# Nanobody variants against ribosomal protein L7ae

The target is the 50S ribosomal protein L7ae from Eubacteriales, a member of a family of RNA-binding proteins. The binder is a 121-residue nanobody (VHH).

Target sequence, possibly a single domain: MLNKEKAASLLGLAMKAGQVVSGEFSAEKTIRSGKAHLVILSEDASENTRKKFTNMAVWYKVPVTEFLPKADLGRRIGKGERSVAAVTDKNLAEAIKKQLGIQTEA

Starting nanobody: EVQLVESGGGVVQPGGSLRLSCAASGFTFSFYSMSWVRQAPGKGPEWVSYISKSGDRTFYADSVKGRFTISRDNSKNTLYLQMNSLRPEDTALYYCARDGLLVEGLVGRFSSQGTLVTVSS

The site spans a helix bearing target E47, R50, K51, T54 and V58, and a strand formed by target V64, T65 and E66. Around them lie loop residues, including target L2, E43 to A45, G101 and I102.

All structures and binding outcomes here are computed predictions, not measurements. Each step edits the parent, meaning the best design so far, and is judged against it. Numbering is sequential along each chain and follows no antibody scheme. Residues belong to the nanobody unless marked as the target's.

## Step 1: F59W, G100Y, L101Q

F59, beside CDR2, rests against target E47 and R50. In CDR3, G100 grazes target V64, and L101 lies against target P63 and I102.

Together the edits are predicted to impair binding, so the parent stays. The variant cannot be placed reliably on the target. Added bulk at 59 or 100 could crowd the interface, and glutamine gives up a hydrophobic contact, but these effects cannot be separated.

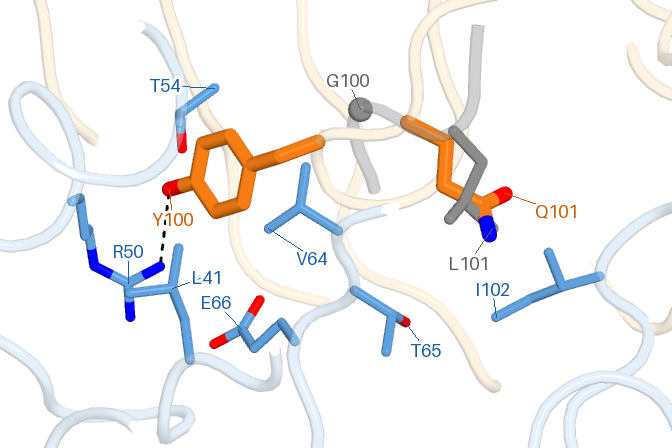
G100Y and L101Q, with old side chains in gray, new ones in orange and target residues, including V64, T65, E66 and I102, in blue. Here and below, any dashes link polar atoms that lie close in one sampled model; the text goes by what most predictions agree on, which may be fewer bonds.

## Step 2: Y50Q, F59R, V103D

Y50 lies against target R50 and hydrogen-bonds to target E66. F59 also meets target R50, while V103 sits against target K61, V62 and P63.

This combination is predicted to be strongly deleterious and is dropped. No dependable pose emerges. Plausibly, arginine is repelled by target R50, glutamine cannot replace the tyrosine ring, and aspartate suits a hydrophobic contact poorly.

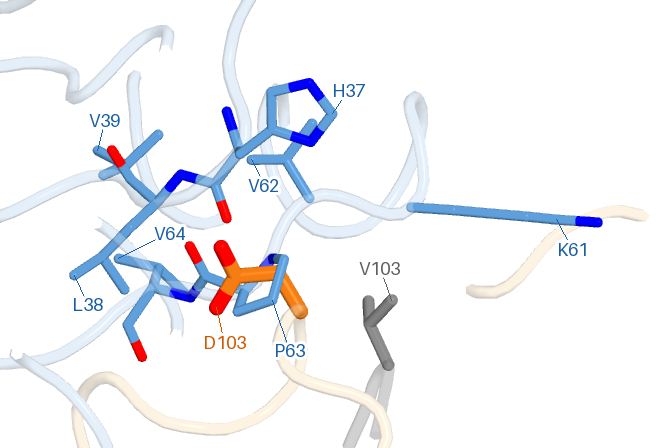
V103D overlaid on the parent's pose, near target K61, V62, P63 and V64.

## Step 3: F59P, G100E, V103L

F59 covers target E47 and R50, G100 lightly touches target V64, and V103 contacts target K61 to P63.

The edits are predicted to impair binding severely, leaving the parent unchanged. The new contacts are uncertain. Valine to leucine is chemically mild, so likelier causes are proline, which removes a ring and may distort its strand, and glutamate, which adds charge where there was no side chain.

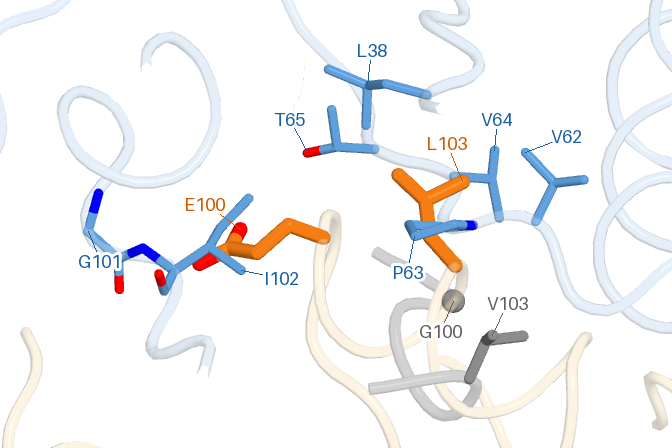
V103L and G100E overlaid on the parent's pose, with target V62 to T65 and I102.

## Step 4: F31E, Y32F, V107G

In CDR1, F31 has no lasting target contact, and Y32 only brushes target L2 and L100. V107, in CDR3, makes no consistent contact.

The set is predicted to improve binding, and all three edits carry forward. F32 now rests against target L2, E31 just reaches the same residue, and G107 stays out of contact. Losing the hydroxyl may let the ring at 32 sit more comfortably against leucine, although no edit is tested alone.

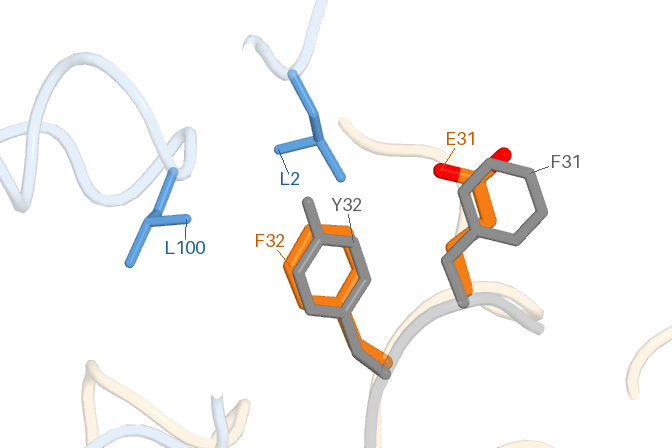
Y32F and F31E beside target L2 and L100.

## Step 5: D99N, F110Y

D99 hydrogen-bonds to target T65 and lies against target T65 and E66. F110, near the end of CDR3, is off the interface.

The pair is predicted to be deleterious and is not kept. N99 still touches target T65 but loses the hydrogen bond and the contact with target E66. Y110 makes no contact, while S33 gains a hydrogen bond to target E66. Aspartate may be the better partner for target T65 despite the acidic neighbor, though an indirect effect from 110 is possible.

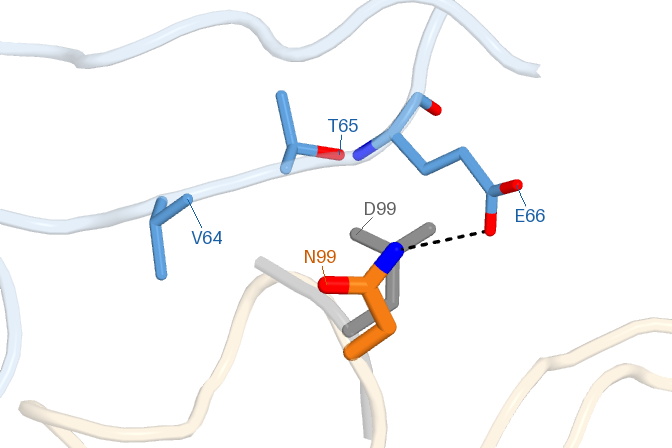
D99N with target V64, T65 and E66.

## Step 6: Y50K, R98E, D99L

All three old residues form hydrogen bonds: Y50 to target E66, R98 to the backbone of target G101, and D99 to target T65.

Replacing them is predicted to impair binding greatly, and the parent stands. The variant has no trustworthy placement. Glutamate cannot donate a hydrogen bond as arginine does, and leucine's side chain forms none, so several polar anchors probably go at once.

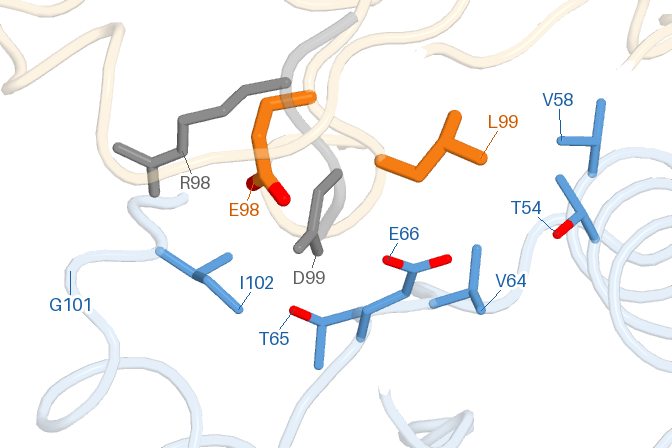
D99L and R98E near target T65, E66, G101 and I102.

## Step 7: Y50E, R98I, E104W

Y50 spans target R50 and E66, and R98 bonds to the backbone of target G101. E104, midway along CDR3, skims target P63, I102 and Q103.

The variant is set aside, as its edits are predicted to be highly deleterious. Its pose is unresolved. Glutamate at 50 would face a like charge in target E66, and isoleucine cannot keep the bond made by R98. Either could contribute.

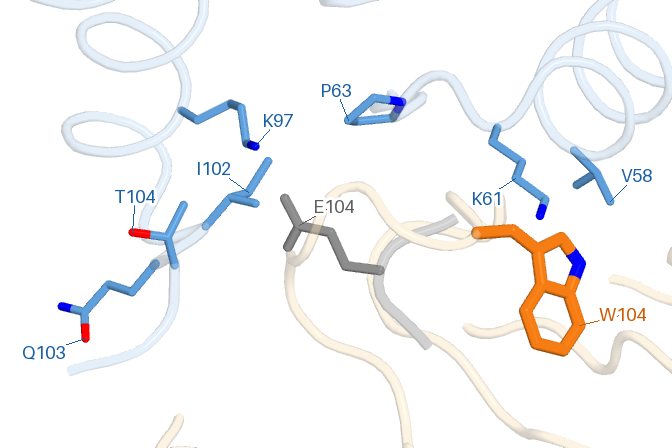
E104W overlaid on the parent's pose, among target K61, P63, K97, I102 and Q103.

## Step 8: R57I, E104Y

R57, in CDR2, hydrogen-bonds to the backbone of target E43 and A45, although it sits near the positive charge of target R50. E104 has only glancing contacts around target P63.

These edits are predicted to impair binding and are discarded. No reliable contacts can be assigned. Losing the backbone bonds may cost more than relieving the repulsion gains, while the tyrosine's part is unknown.

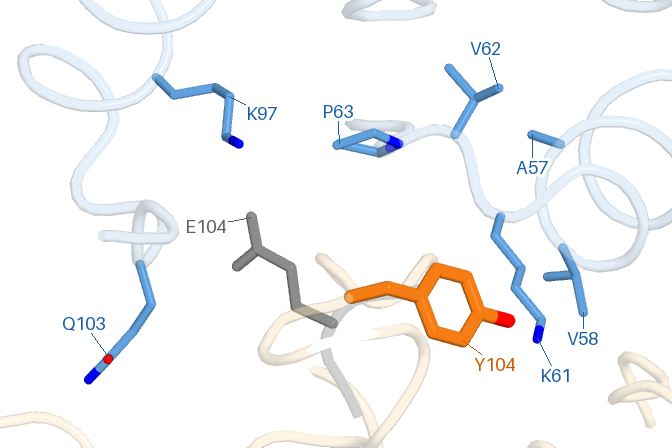
E104Y with target K61, V62, P63, K97 and Q103.

## Step 9: S33Y, L101M, V103M

S33 is in marginal contact with target E66. L101 leans on target I102, and V103 on target K61.

The combination is predicted to be deleterious, so the parent is retained. The modelled arrangement is too uncertain to interpret. Both methionines preserve hydrophobic character, which makes crowding by the much larger residue at 33 a reasonable suspect.

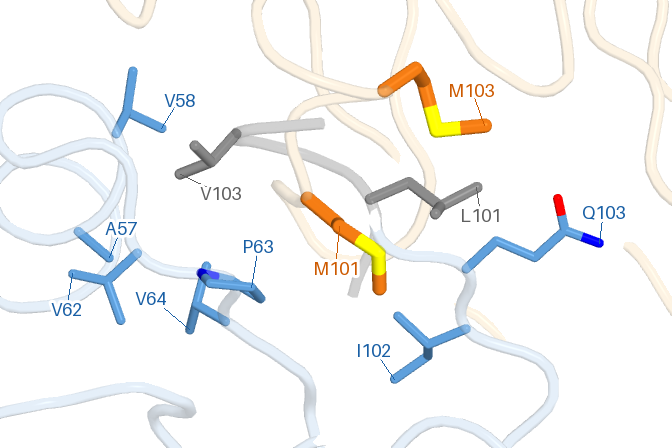
L101M and V103M near target V58, V62, P63 and I102.

## Step 10: R98S, E104W

R98 holds the backbone of target G101, while E104 lies at the fringe of target P63, I102 and Q103.

The two edits are predicted to impair binding, and neither is kept. W104 settles against target K61 and V62, V2 meets target Q103, and R109 meets target E105. However, S98 does not engage the target, and F32 loses its hold on target L2. The added contacts apparently fail to make up for those lost.

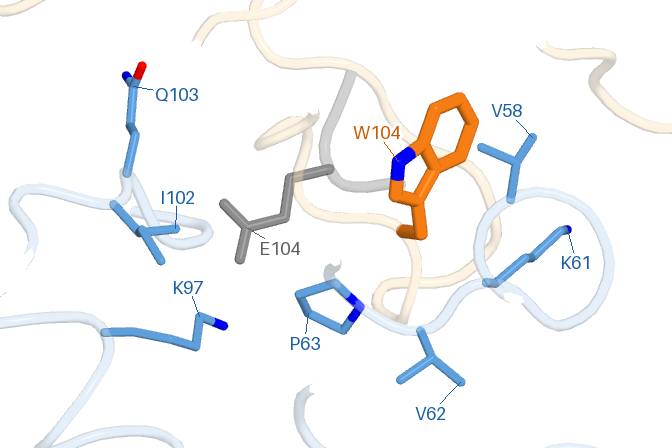
E104W with target V58, K61, V62 and P63.

## Step 11: L101M, F110L

L101 lies against target I102, and F110 has no regular contact with the target.

This pair is predicted to improve binding markedly, and the variant becomes the parent. M101 only grazes target I102, and L110 remains off the interface, so these contacts do not explain the gain. CDR3 may adopt a more suitable shape. Since L101M also appears in step 9, the loss there more likely comes from its companion edits.

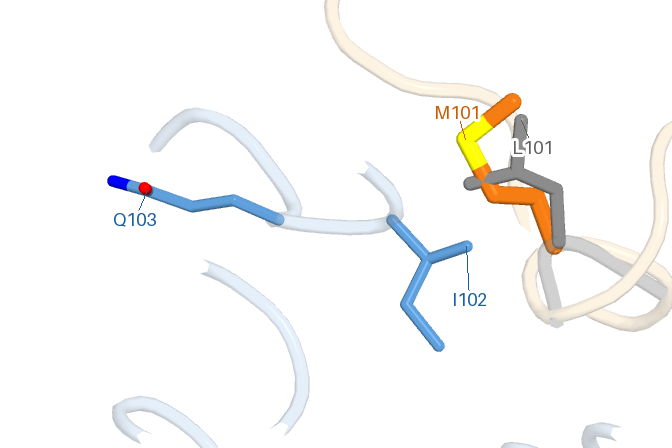
L101M beside target I102 and Q103.

## Step 12: S33Y, R98W

In the current parent, S33 hydrogen-bonds to target E66, and R98 to the backbone of target G101.

Placing aromatics at both positions is predicted to be strongly deleterious, and the parent stays. No convincing pose is found. The rings probably disrupt both bonds and may crowd the interface. This agrees with step 9, although S33Y is isolated in neither.

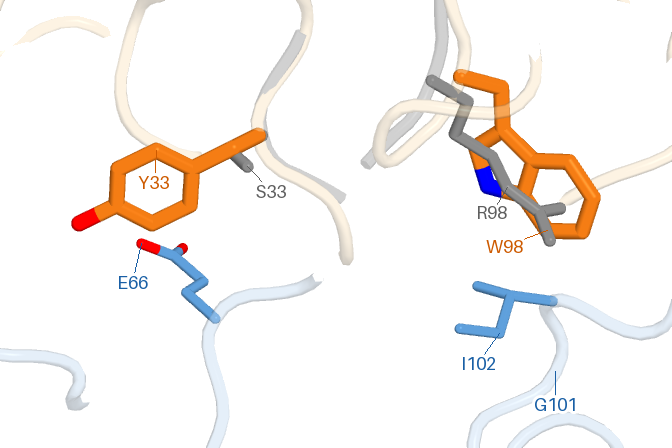
S33Y and R98W overlaid on the parent's pose, with target E66, G101 and I102.

## Step 13: R98N, L102W

R98 reaches the backbone of target G101, and L102 rests on target V58 in the helix.

The edits are predicted to impair binding sharply and are dropped. W102 keeps the contact with target V58, and E104 gains one with target P63, but N98 loses touch with the target. Asparagine can donate hydrogen bonds yet is probably too short here, like serine in step 10. Tryptophan's bulk may add to the cost.

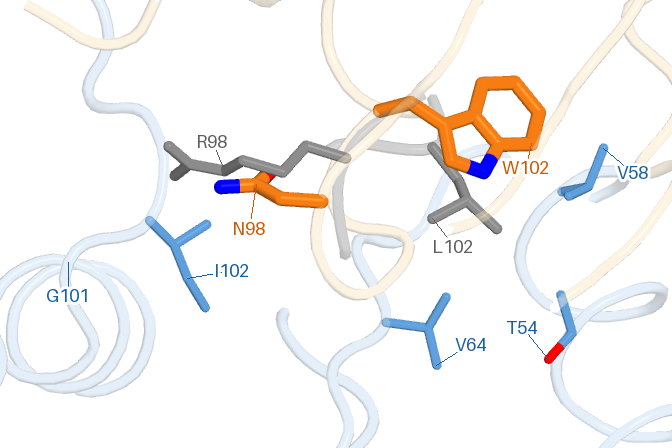
L102W and R98N with target T54, V58, G101 and I102.

## Step 14: G100H, L102F, V103A

G100 forms a backbone-to-backbone hydrogen bond with target V64. L102 contacts target V58, and V103 contacts target K61 and V62.

Predicted to be severely deleterious, this set leaves the parent in place. The variant's position on the target is uncertain. A side chain at 100 may block close approach to the target strand, while the other edits change the fit of two hydrophobic contacts.

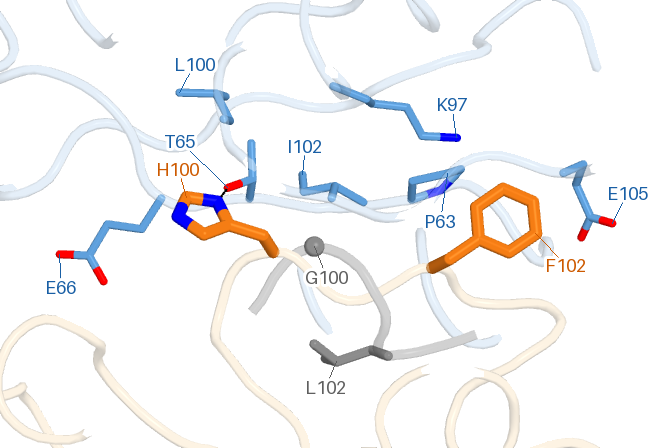
G100H and L102F with target P63, T65, E66 and I102.

## Step 15: G105Y, L110F

Neither G105 nor L110 has a persistent target contact. The second edit restores the starting phenylalanine.

The pair is predicted to be highly beneficial, and both edits carry forward. Neither new residue engages the target, but the pose shifts. E31 now lies against target L2 and forms a salt bridge with target K4, while F32 gains target I102. R57 is no longer close to the like charge of target R50. In exchange, P45 leaves target V58 and W47 leaves target T54.

Replacing a flexible glycine may reshape CDR3 and reseat the nanobody. Opposite edits at 110 accompany gains here and in step 11, so no preference between leucine and phenylalanine is established.

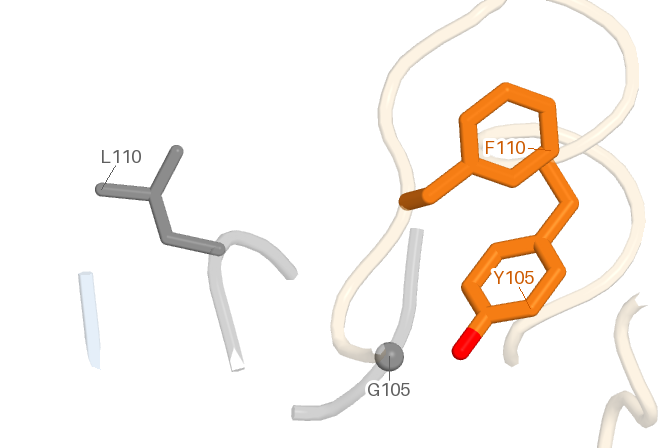
L110F and G105Y, with the preceding design overlaid on the variant's pose and no target residue near enough to draw.

## Step 16: Y50T, G100A

Y50 still rests on target R50 and hydrogen-bonds to target E66. G100 lightly contacts target V64 and I102.

These edits are predicted to impair binding heavily, and the parent is retained. No pose is well supported. Threonine keeps a hydroxyl but lacks tyrosine's reach and ring, and even a methyl group may be too much at 100.

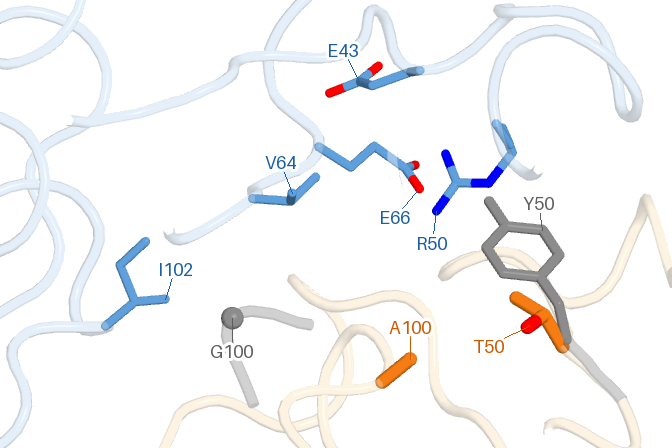
G100A and Y50T overlaid on the parent's pose, with target R50, V64, E66 and I102.

## The final design

The best design overall comes from step 15. It differs from the start by F31E, Y32F, L101M, G105Y and V107G, which together are predicted to improve binding greatly. Its interface is modelled with confidence.

Final sequence: EVQLVESGGGVVQPGGSLRLSCAASGFTFSEFSMSWVRQAPGKGPEWVSYISKSGDRTFYADSVKGRFTISRDNSKNTLYLQMNSLRPEDTALYYCARDGMLVEYLGGRFSSQGTLVTVSS

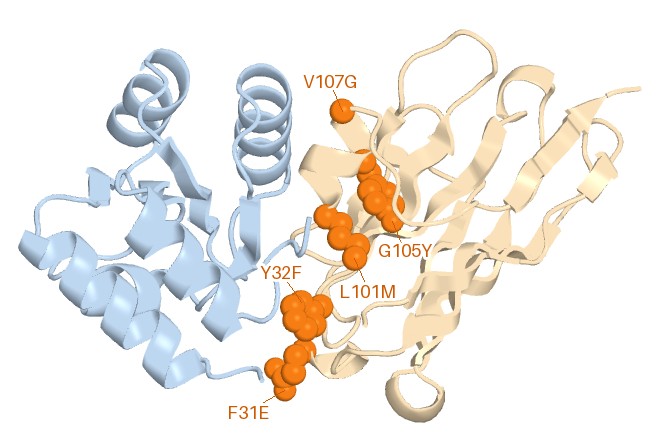
The final complex, with the target in pale blue, the nanobody in pale orange and side chains that differ from the start as orange spheres.

## What this target wants from a binder

The predictions favor a core of hydrogen bonds: Y50 and the small S33 to target E66, D99 to target T65, and long arginines at 57 and 98 to the backbone of target E43 and A45 and of target G101, respectively. Every variant that alters one of these is predicted to impair binding, though always with more than one edit involved.

Around that core, they favor aromatic and aliphatic side chains. W47 meets target K51, F59 covers target E47 and R50, and L102, V103 and L106 together cover target T54, A57, V58 and V64. At the edge, F32 suits the hydrophobic target L2 and I102, and the acidic E31 complements target K4.

The predictions argue against any side chain at 100, a large ring at 33, or loss of the ring at 50 or 59. Removing a charge merely because a like charge is nearby also looks unhelpful when the residue makes hydrogen bonds, as at 57 and 99. The favored variants leave the core intact and alter its margins, including CDR3 positions with little or no target contact.